# Designing a minibinder for nuclear transport factor 2

The target is nuclear transport factor 2 from Schizosaccharomyces. Its binding site spans strands, loops and a helix, mixing aromatic and other nonpolar side chains with charged ones.

Target sequence: MEFATQSAQNFVHRYYVCLENGRDKLPEFYRPSSLISWNGRPMQSADLLSMITSFPPTKTKVEDYDCQNVMGSVANLLLMVSGSIRFADKKAHIFSDNLVLQQDESGQYFIASQNFRIMNE

The starting binder, a 65-residue helical design: DIEKTIEFAKEAKNDPKLRKAAQAILFGAKILVKLMSEDGEDEEVEYYREKAPILEKLEKEVESQ

This is the structural model for those sequences.
Amino acid sequence: MEFATQSAQNFVHRYYVCLENGRDKLPEFYRPSSLISWNGRPMQSADLLSMITSFPPTKTKVEDYDCQNVMGSVANLLLMVSGSIRFADKKAHIFSDNLVLQQDESGQYFIASQNFRIMNE
Amino acid sequence: DIEKTIEFAKEAKNDPKLRKAAQAILFGAKILVKLMSEDGEDEEVEYYREKAPILEKLEKEVESQ
């Protein structure tokens, strides 16, 4: 199990729902130290959040995800997500989101690293 | 909204504190225009396509500072 699987389920449920319906809560998933690449552009979390907030309404559908501990530690999860994303109810595009999640002192996971990519196809 | 993005970028190009946010927002807008251009030929797609040159100009202006 299953701890990694439960943690991945919890994250996927919370994060992509917030991306769709609660962008004001997205900062809670990041830290100033978060390393982010979005469609090949490195960004600080504050700038990513500004960009996401400027998007028209988005809807995501998570198709699959996989997770595993990084370096043998339960405190660090590699989470690989795939699905589709739509902007303004237009055509869905395939995305991948690859994250390293890390636990803070309260046991809450945050995004230590994220590589998000929307496919052109 | 793309109009609000353009307005923000114009305001931000002379403010170093806003420059990185403006660059990110302009980058996102360019991705949206590309994706929307692949979605067909309805009026909304044409609107985004018509705004693409303005976004590109603003991106260069913000980047040059």
């Amino acid at each position: 199990m299953e701890f990694a699987t439960q943690s991945a389920q919890n994250f996927v449920h919370r994060y992509y729902v917030c991306l769709e319906n609660g962008r004001d809560k997205l900062p809670e998933f990041y830290r100033p130290s978060s390393l982010i690449s979005w469609n090949g552009r490195p960004m600080q979390s504050a700038d990513l959040l500004s960009m996401i907030t400027s998007f028209p309404p988005t809807k995501t559908k998570v198709e699959d995800y996989d997770c595993q501990n990084v370096m043998g530690s339960v405190a660090n999860l590699l989470l690989m997500v795939s699905g589709s994303i739509r902007f303004a109810d237009k055509k869905a595009h395939i995305f991948s989101d690859n994250l390293v999640l890390q636990q803070d002192e309260s046991g809450q996971y945050f995004i230590a690293s994220q590589n998000f990519r929307i496919m052109n196809e | 909204d793309i109009e609000k993005t353009i307005e923000f970028a114009k305001e931000a190009k002379n403010d170093p504190k806003l420059r990185k946010a403006a660059q990110a927002i302009l980058f996102g807008a360019k991705i949206l225009v590309k994706l929307m251009s692949e979605d067909g030929e309805d009026e909304e797609v044409e609107y985004y396509r018509e705004k693409a040159p303005i976004l590109e100009k603003l991106e260069k202006e913000v980047e040059s500072q």

Every structure and binding outcome here comes from calculations on modelled complexes, and none is measured. Each candidate alters the current lead, the best design so far, and its substitutions are carried forward only if it takes over that role. Target residues are labelled as such; all others belong to the binder.

## Helix 2, the main contact surface

Problem: What does M36K, late in helix 2, do to predicted binding?

Solution: The calculation strongly disfavors it. M36 rests against target K90, whereas the lysine version cannot be placed reliably on the target. Repulsion between the lysines, or the loss of a nonpolar side chain, may be responsible.

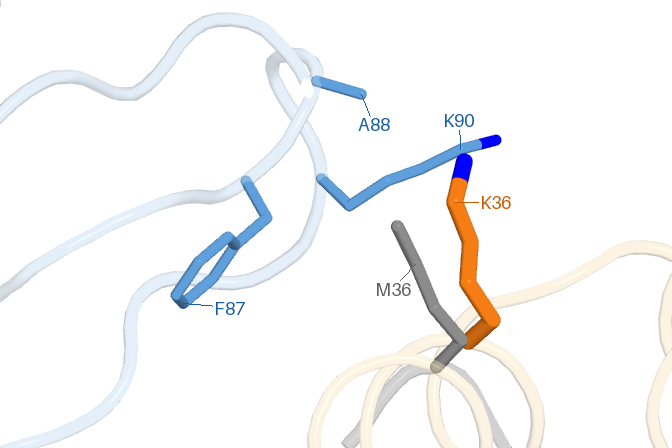
M36K beside target F87, A88 and K90, with the old side chain gray, the new one orange and target residues blue. In every panel, a dashed line is a polar contact in that particular model; only those that persist from model to model count as bonds in the text.

Problem: How does Q23N + F27Q + M36E, all on helix 2, fare?

Solution: This candidate is expected to be a weaker binder. N23 loses a glancing contact with target R41. Q27 hydrogen-bonds to that arginine but gives up the phenylalanine's packing against target W38 and N39, while E36 still meets target K90. Elsewhere, hydrogen bonds come and go, and I31 leaves target W38. Uncovering the tryptophan may hurt, though no substitution is isolated.

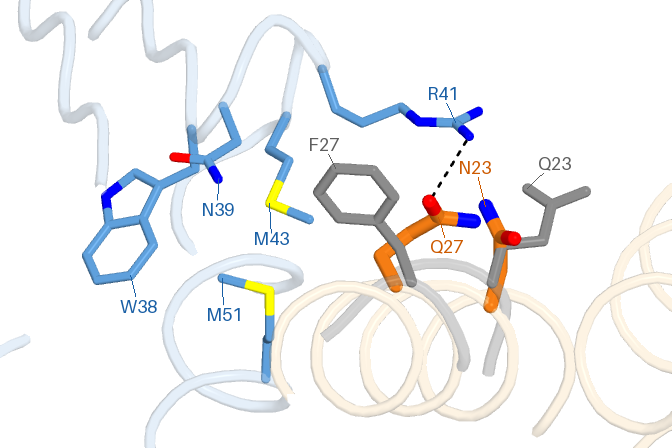
F27Q and Q23N with target W38, N39, R41 and M43.

Problem: What about T5Q + G28F + M36R, spanning helices 1 and 2?

Solution: Much weaker binding is expected, and no dependable pose emerges. T5 only grazes target S54, and G28 lies just within reach of target M51 and F55. A phenyl ring may not fit where glycine sits, and R36 would bring positive charge toward target K90. Either could contribute.

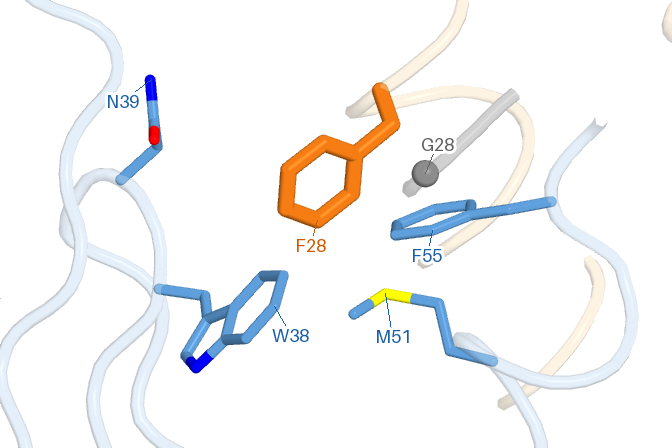
G28F with target W38, N39, M51 and F55.

Problem: What follows from A24R alone, on helix 2?

Solution: It is heavily disfavored by the calculation. A24 nestles against target M43 and D47, and with arginine the model finds no convincing complex. Pairing with the aspartate might look attractive, but the space probably suits only a small side chain.

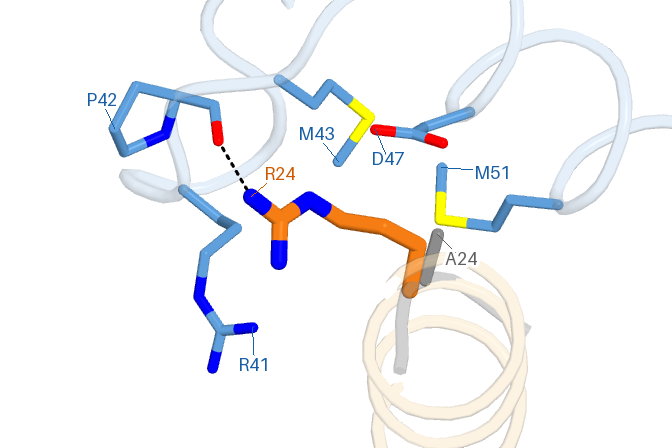
A24R with target R41, M43, D47 and M51.

Problem: How does F27H, one turn further along, compare?

Solution: The calculation favors it, and it becomes the current lead. Histidine keeps the packing against target W38, N39 and R41, lets go of target M43, and adds hydrogen bonds to the backbone of target W38 and N39. Its advantage plausibly comes from offering polar nitrogens within a flat ring.

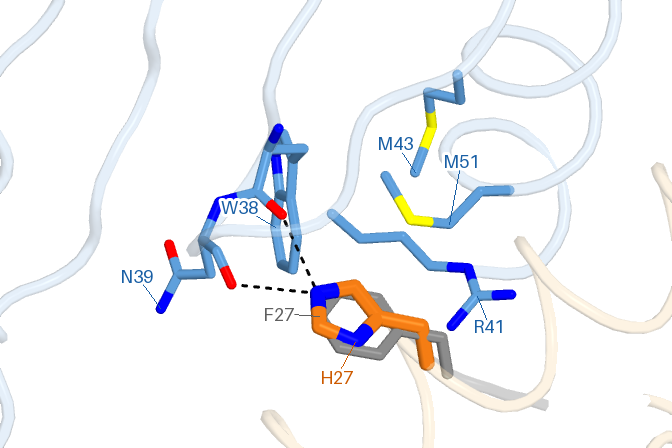
F27H with target W38, N39, R41 and M43.

## The flanking helices and the loop beside target K90

Problem: What happens with E11K + I54L + E59R, on helices 1 and 3?

Solution: A stronger binder is expected, so all three are carried forward. None of the new side chains holds a lasting contact with the target, and the salt bridge from E59 to target R41 disappears. Elsewhere, D1 gains a backbone-to-backbone hydrogen bond with target S54, and D42 recovers a salt bridge to target K90 seen in the starting design. The benefit may be indirect and cannot be assigned to one substitution.

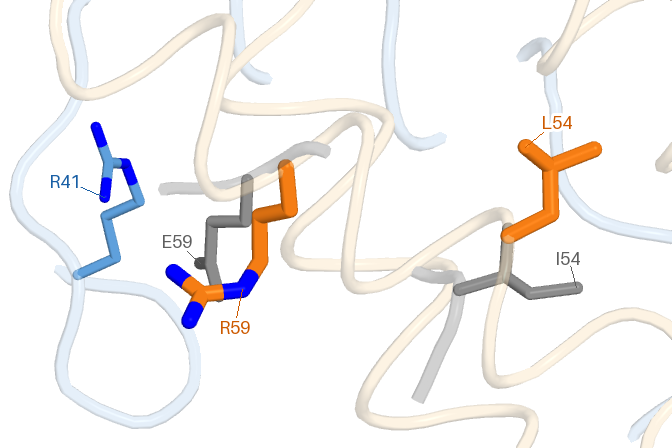
E59R and I54L with target R41.

Problem: How does D42S, in the loop between helices 2 and 3, affect the prediction?

Solution: The candidate is disfavored by the calculation. Aspartate forms a salt bridge with target K90, which neutral serine merely brushes. Losing that charge pair is the likely cost in this setting.

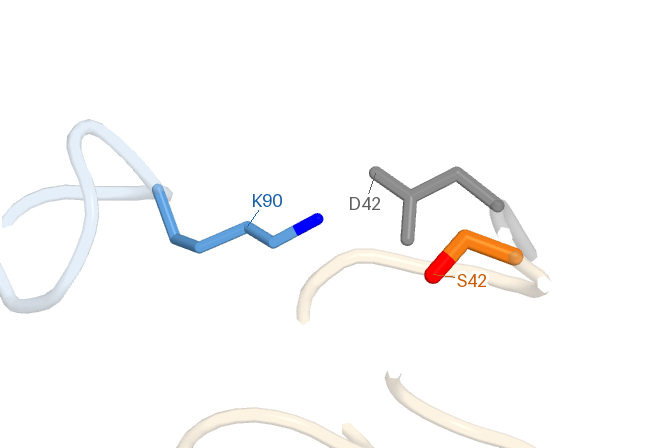
D42S with target K90.

Problem: And D42S + E43D + E50Q, reaching into helix 3?

Solution: Binding is expected to weaken. Positions 43 and 50 stay off the target, but both position 42 and E44 lose their salt bridges to target K90. A new hydrogen bond from D39 to the backbone of target K91 apparently does not compensate.

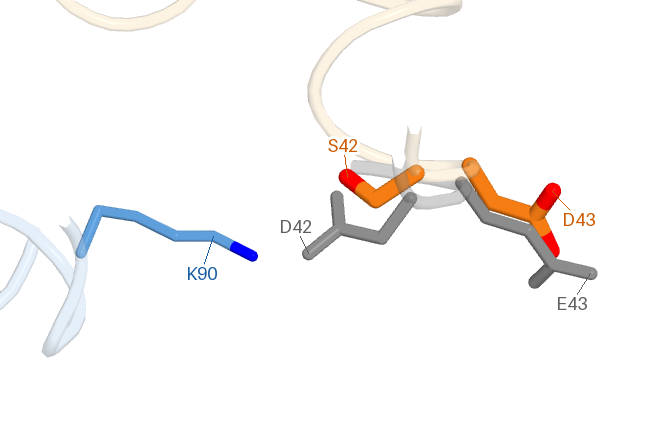
D42S and E43D with target K90.

Problem: Where does I2M + D42S + E43D, including the start of helix 1, stand?

Solution: The calculation disfavors it. Here S42 hydrogen-bonds to target K90, perhaps a poor substitute for the salt bridge. Positions 2 and 43 have no persistent target partner, and D1 loses its backbone bond to target S54.

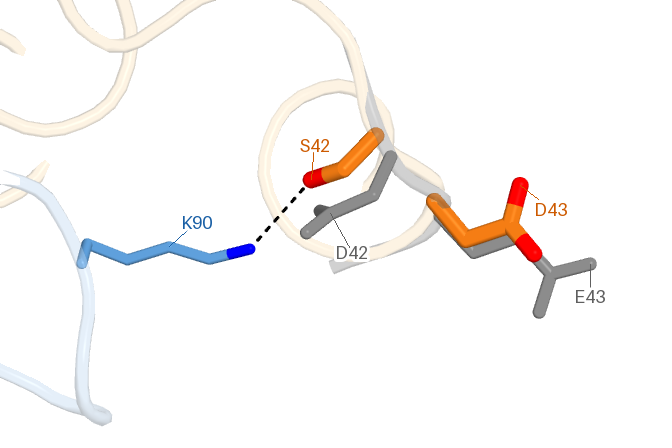
The D42S and E43D substitutions alongside target K90.

Problem: What if the combination is I2M + D42S + E50Q?

Solution: This is also expected to bind more weakly. M2 and Q50 do not engage the target, and S42 only skims target K90. M36 and D39 stop packing against that lysine too, which may outweigh the bond D39 gains to the backbone of target K91.

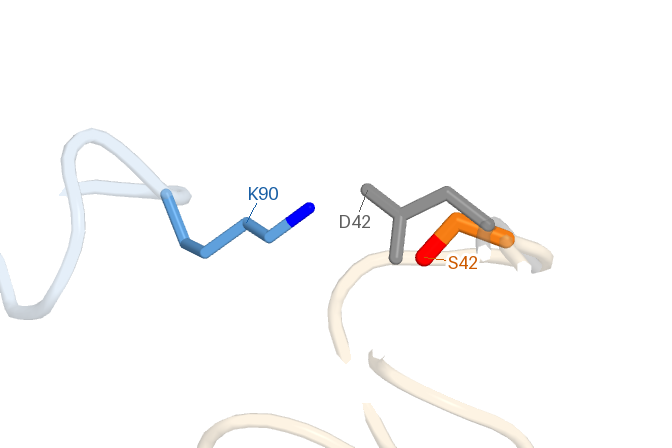
D42S shown beside target K90.

Problem: How about N14K + D42S + E50Q, with a different helix 1 substitution?

Solution: It is disfavored in the calculation. Positions 14 and 50 make no regular target contact before or after, leaving the lost salt bridge to target K90 as the most visible explanation.

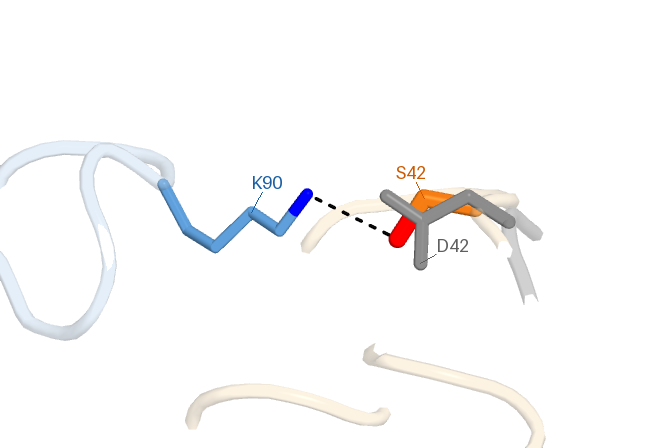
Target K90 and the binder's D42S substitution.

Problem: What does P53A do within helix 3?

Solution: A weaker binder is expected. Alanine usually suits a helix better than proline, and neither residue here engages the target. Yet hydrogen bonds from D1 to target S54 and from D39 to target H93 vanish, suggesting a shift in how the binder sits.

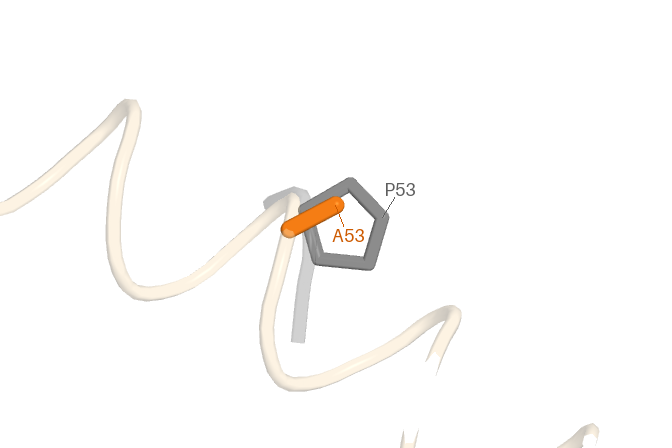
P53A, with no target residue near enough to draw.

Problem: What is the verdict on D42S + K51L + P53A, across the loop and helix 3?

Solution: The calculation favors this candidate, which becomes the current lead. S42 gives up the salt bridge to target K90, and positions 51 and 53 remain off the target. On helix 2, however, M36 now reaches target F87, the L35 backbone hydrogen-bonds to target H93, and D39 bonds to the backbone of target K91. The bonds lost with P53A alone are lost again, as is I31's contact with target N39.

D42S and P53A are each disfavored alone, so context matters. K51L may help reseat the helices, but it is never tested by itself, and the credit belongs to the combination.

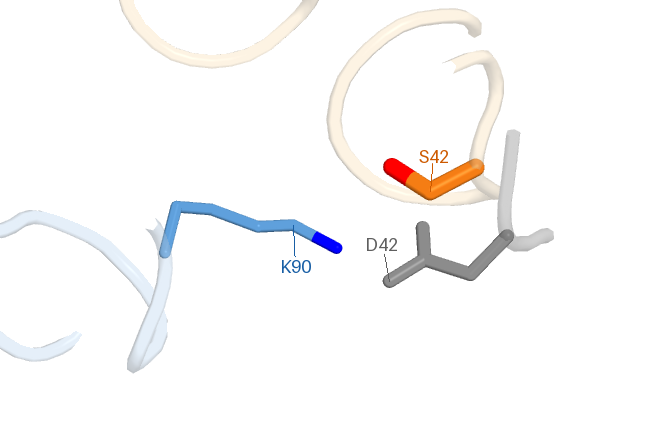
D42S near target K90, with the old binder superimposed on the new pose.

## Helix 2 and the target's aromatic residues

Problem: How does Q23Y + I25N + M36I, along helix 2, perform?

Solution: It is expected to be a weaker binder. Y23 loses glutamine's hydrogen bond to target R41. N25 trades packing against target S50 and S54 for hydrogen bonds to target S50 and the backbone of target M51. I36 touches target K90 but misses target F87, and E44 loses its salt bridge. The new polar contacts seem not to repay these combined losses.

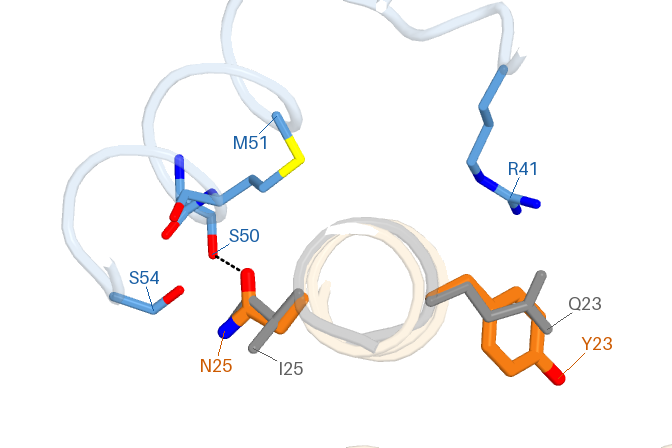
I25N and Q23Y with target R41, S50, M51 and S54.

Problem: What comes of H27R + L32I + Y48P, on helices 2 and 3?

Solution: The calculation disfavors it by a wide margin, giving no trustworthy pose. In the current lead, H27 bonds to the target backbone, L32 lies against target F55 and F87, and Y48 rests on target P56 while bonding to the backbone of target S54. All are disturbed together, and proline may also distort helix 3, so the blame cannot be divided.

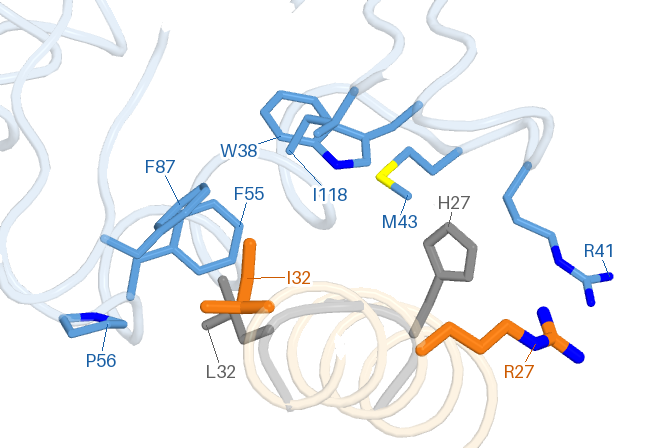
L32I and H27R with target W38, R41, F55 and F87.

Problem: What does M36E do on its own?

Solution: A far weaker binder is expected. Glutamate still touches target K90, but forms no salt bridge and loses methionine's contact with target F87. Further away, I31 regains target N39, while links from A21, Q23 and A24 to target D47, R41 and M43, respectively, disappear. Since lysine also fares badly here, position 36 appears to need nonpolar character more than either charge.

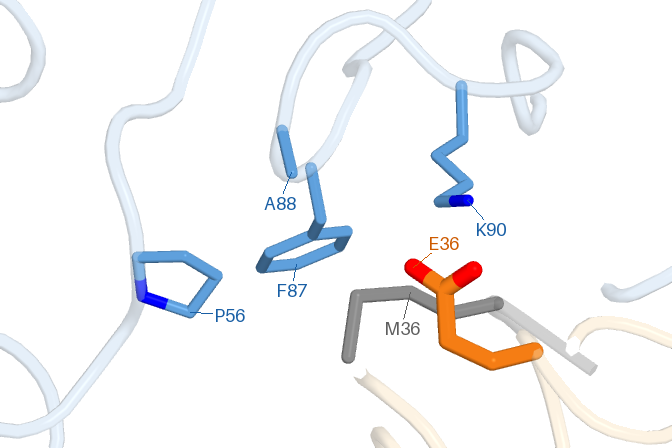
M36E with target P56, F87, A88 and K90.

Problem: How does the calculation treat H27Y + I31F + S37N, on helix 2?

Solution: It disfavors the candidate. Y27 keeps histidine's hydrogen bonds and adds target M43, F31 extends from target W38 to target N39 and I118, and position 37 stays unengaged. K20 even gains a salt bridge to target D47. However, Q23, A24 and L35 lose interactions with target R41, M43 and H93, respectively. The larger rings may nudge the helix out of place.

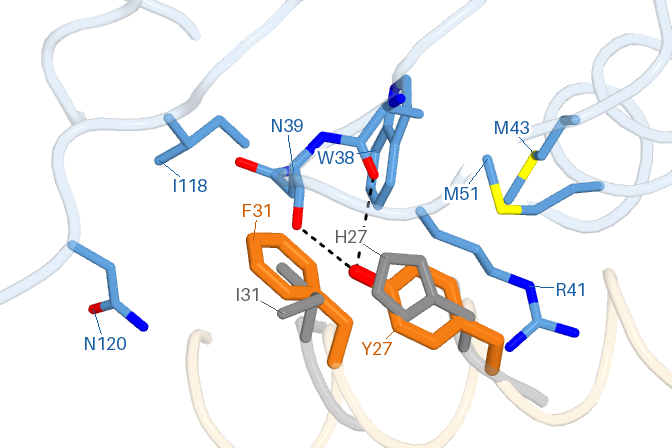
H27Y and I31F with target W38, N39, M43 and I118.

## The interface as a whole

The best design carries E11K + F27H + D42S + K51L + P53A + I54L + E59R. It is expected to be a much stronger binder than the start, and its interface is predicted with confidence.

Its sequence: DIEKTIEFAKKAKNDPKLRKAAQAILHGAKILVKLMSEDGESEEVEYYRELAALLEKLRKEVESQ

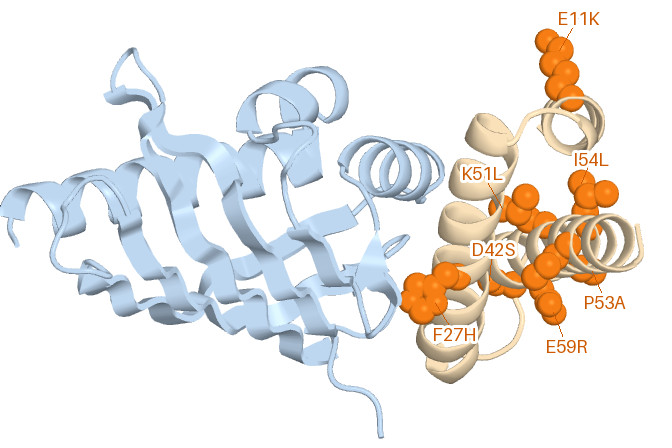
The whole final complex, with the target pale blue, the binder pale orange and side chains that differ from the start as orange spheres.

The predictions favor a binder that lays helix 2 across the site, with nonpolar side chains at its center: I31 against target W38, L32 against target F55 and F87, and L35 and M36 around target F87. Earlier in the helix they favor a small residue at 24, as well as histidine at 27, which both packs and hydrogen-bonds to the target backbone. I25 covers target S50 and S54.

Polar contacts surround this modelled core: K20 with target Q44, Q23 with target R41, K34 with target E121, E44 with target K90, and D39 and Y48 with the backbone of target K91 and S54, respectively. The acid at 42 can be spared, but only one tested combination gains without it.

The predictions argue against either charge at 36 and against arginine at 24. Less certainly, because the evidence comes from combinations, they discourage extra bulk at 27, 28 and 31, a polar residue at 25, and proline at 48. They also favor certain sets of substitutions away from the contact surface, which are best judged together.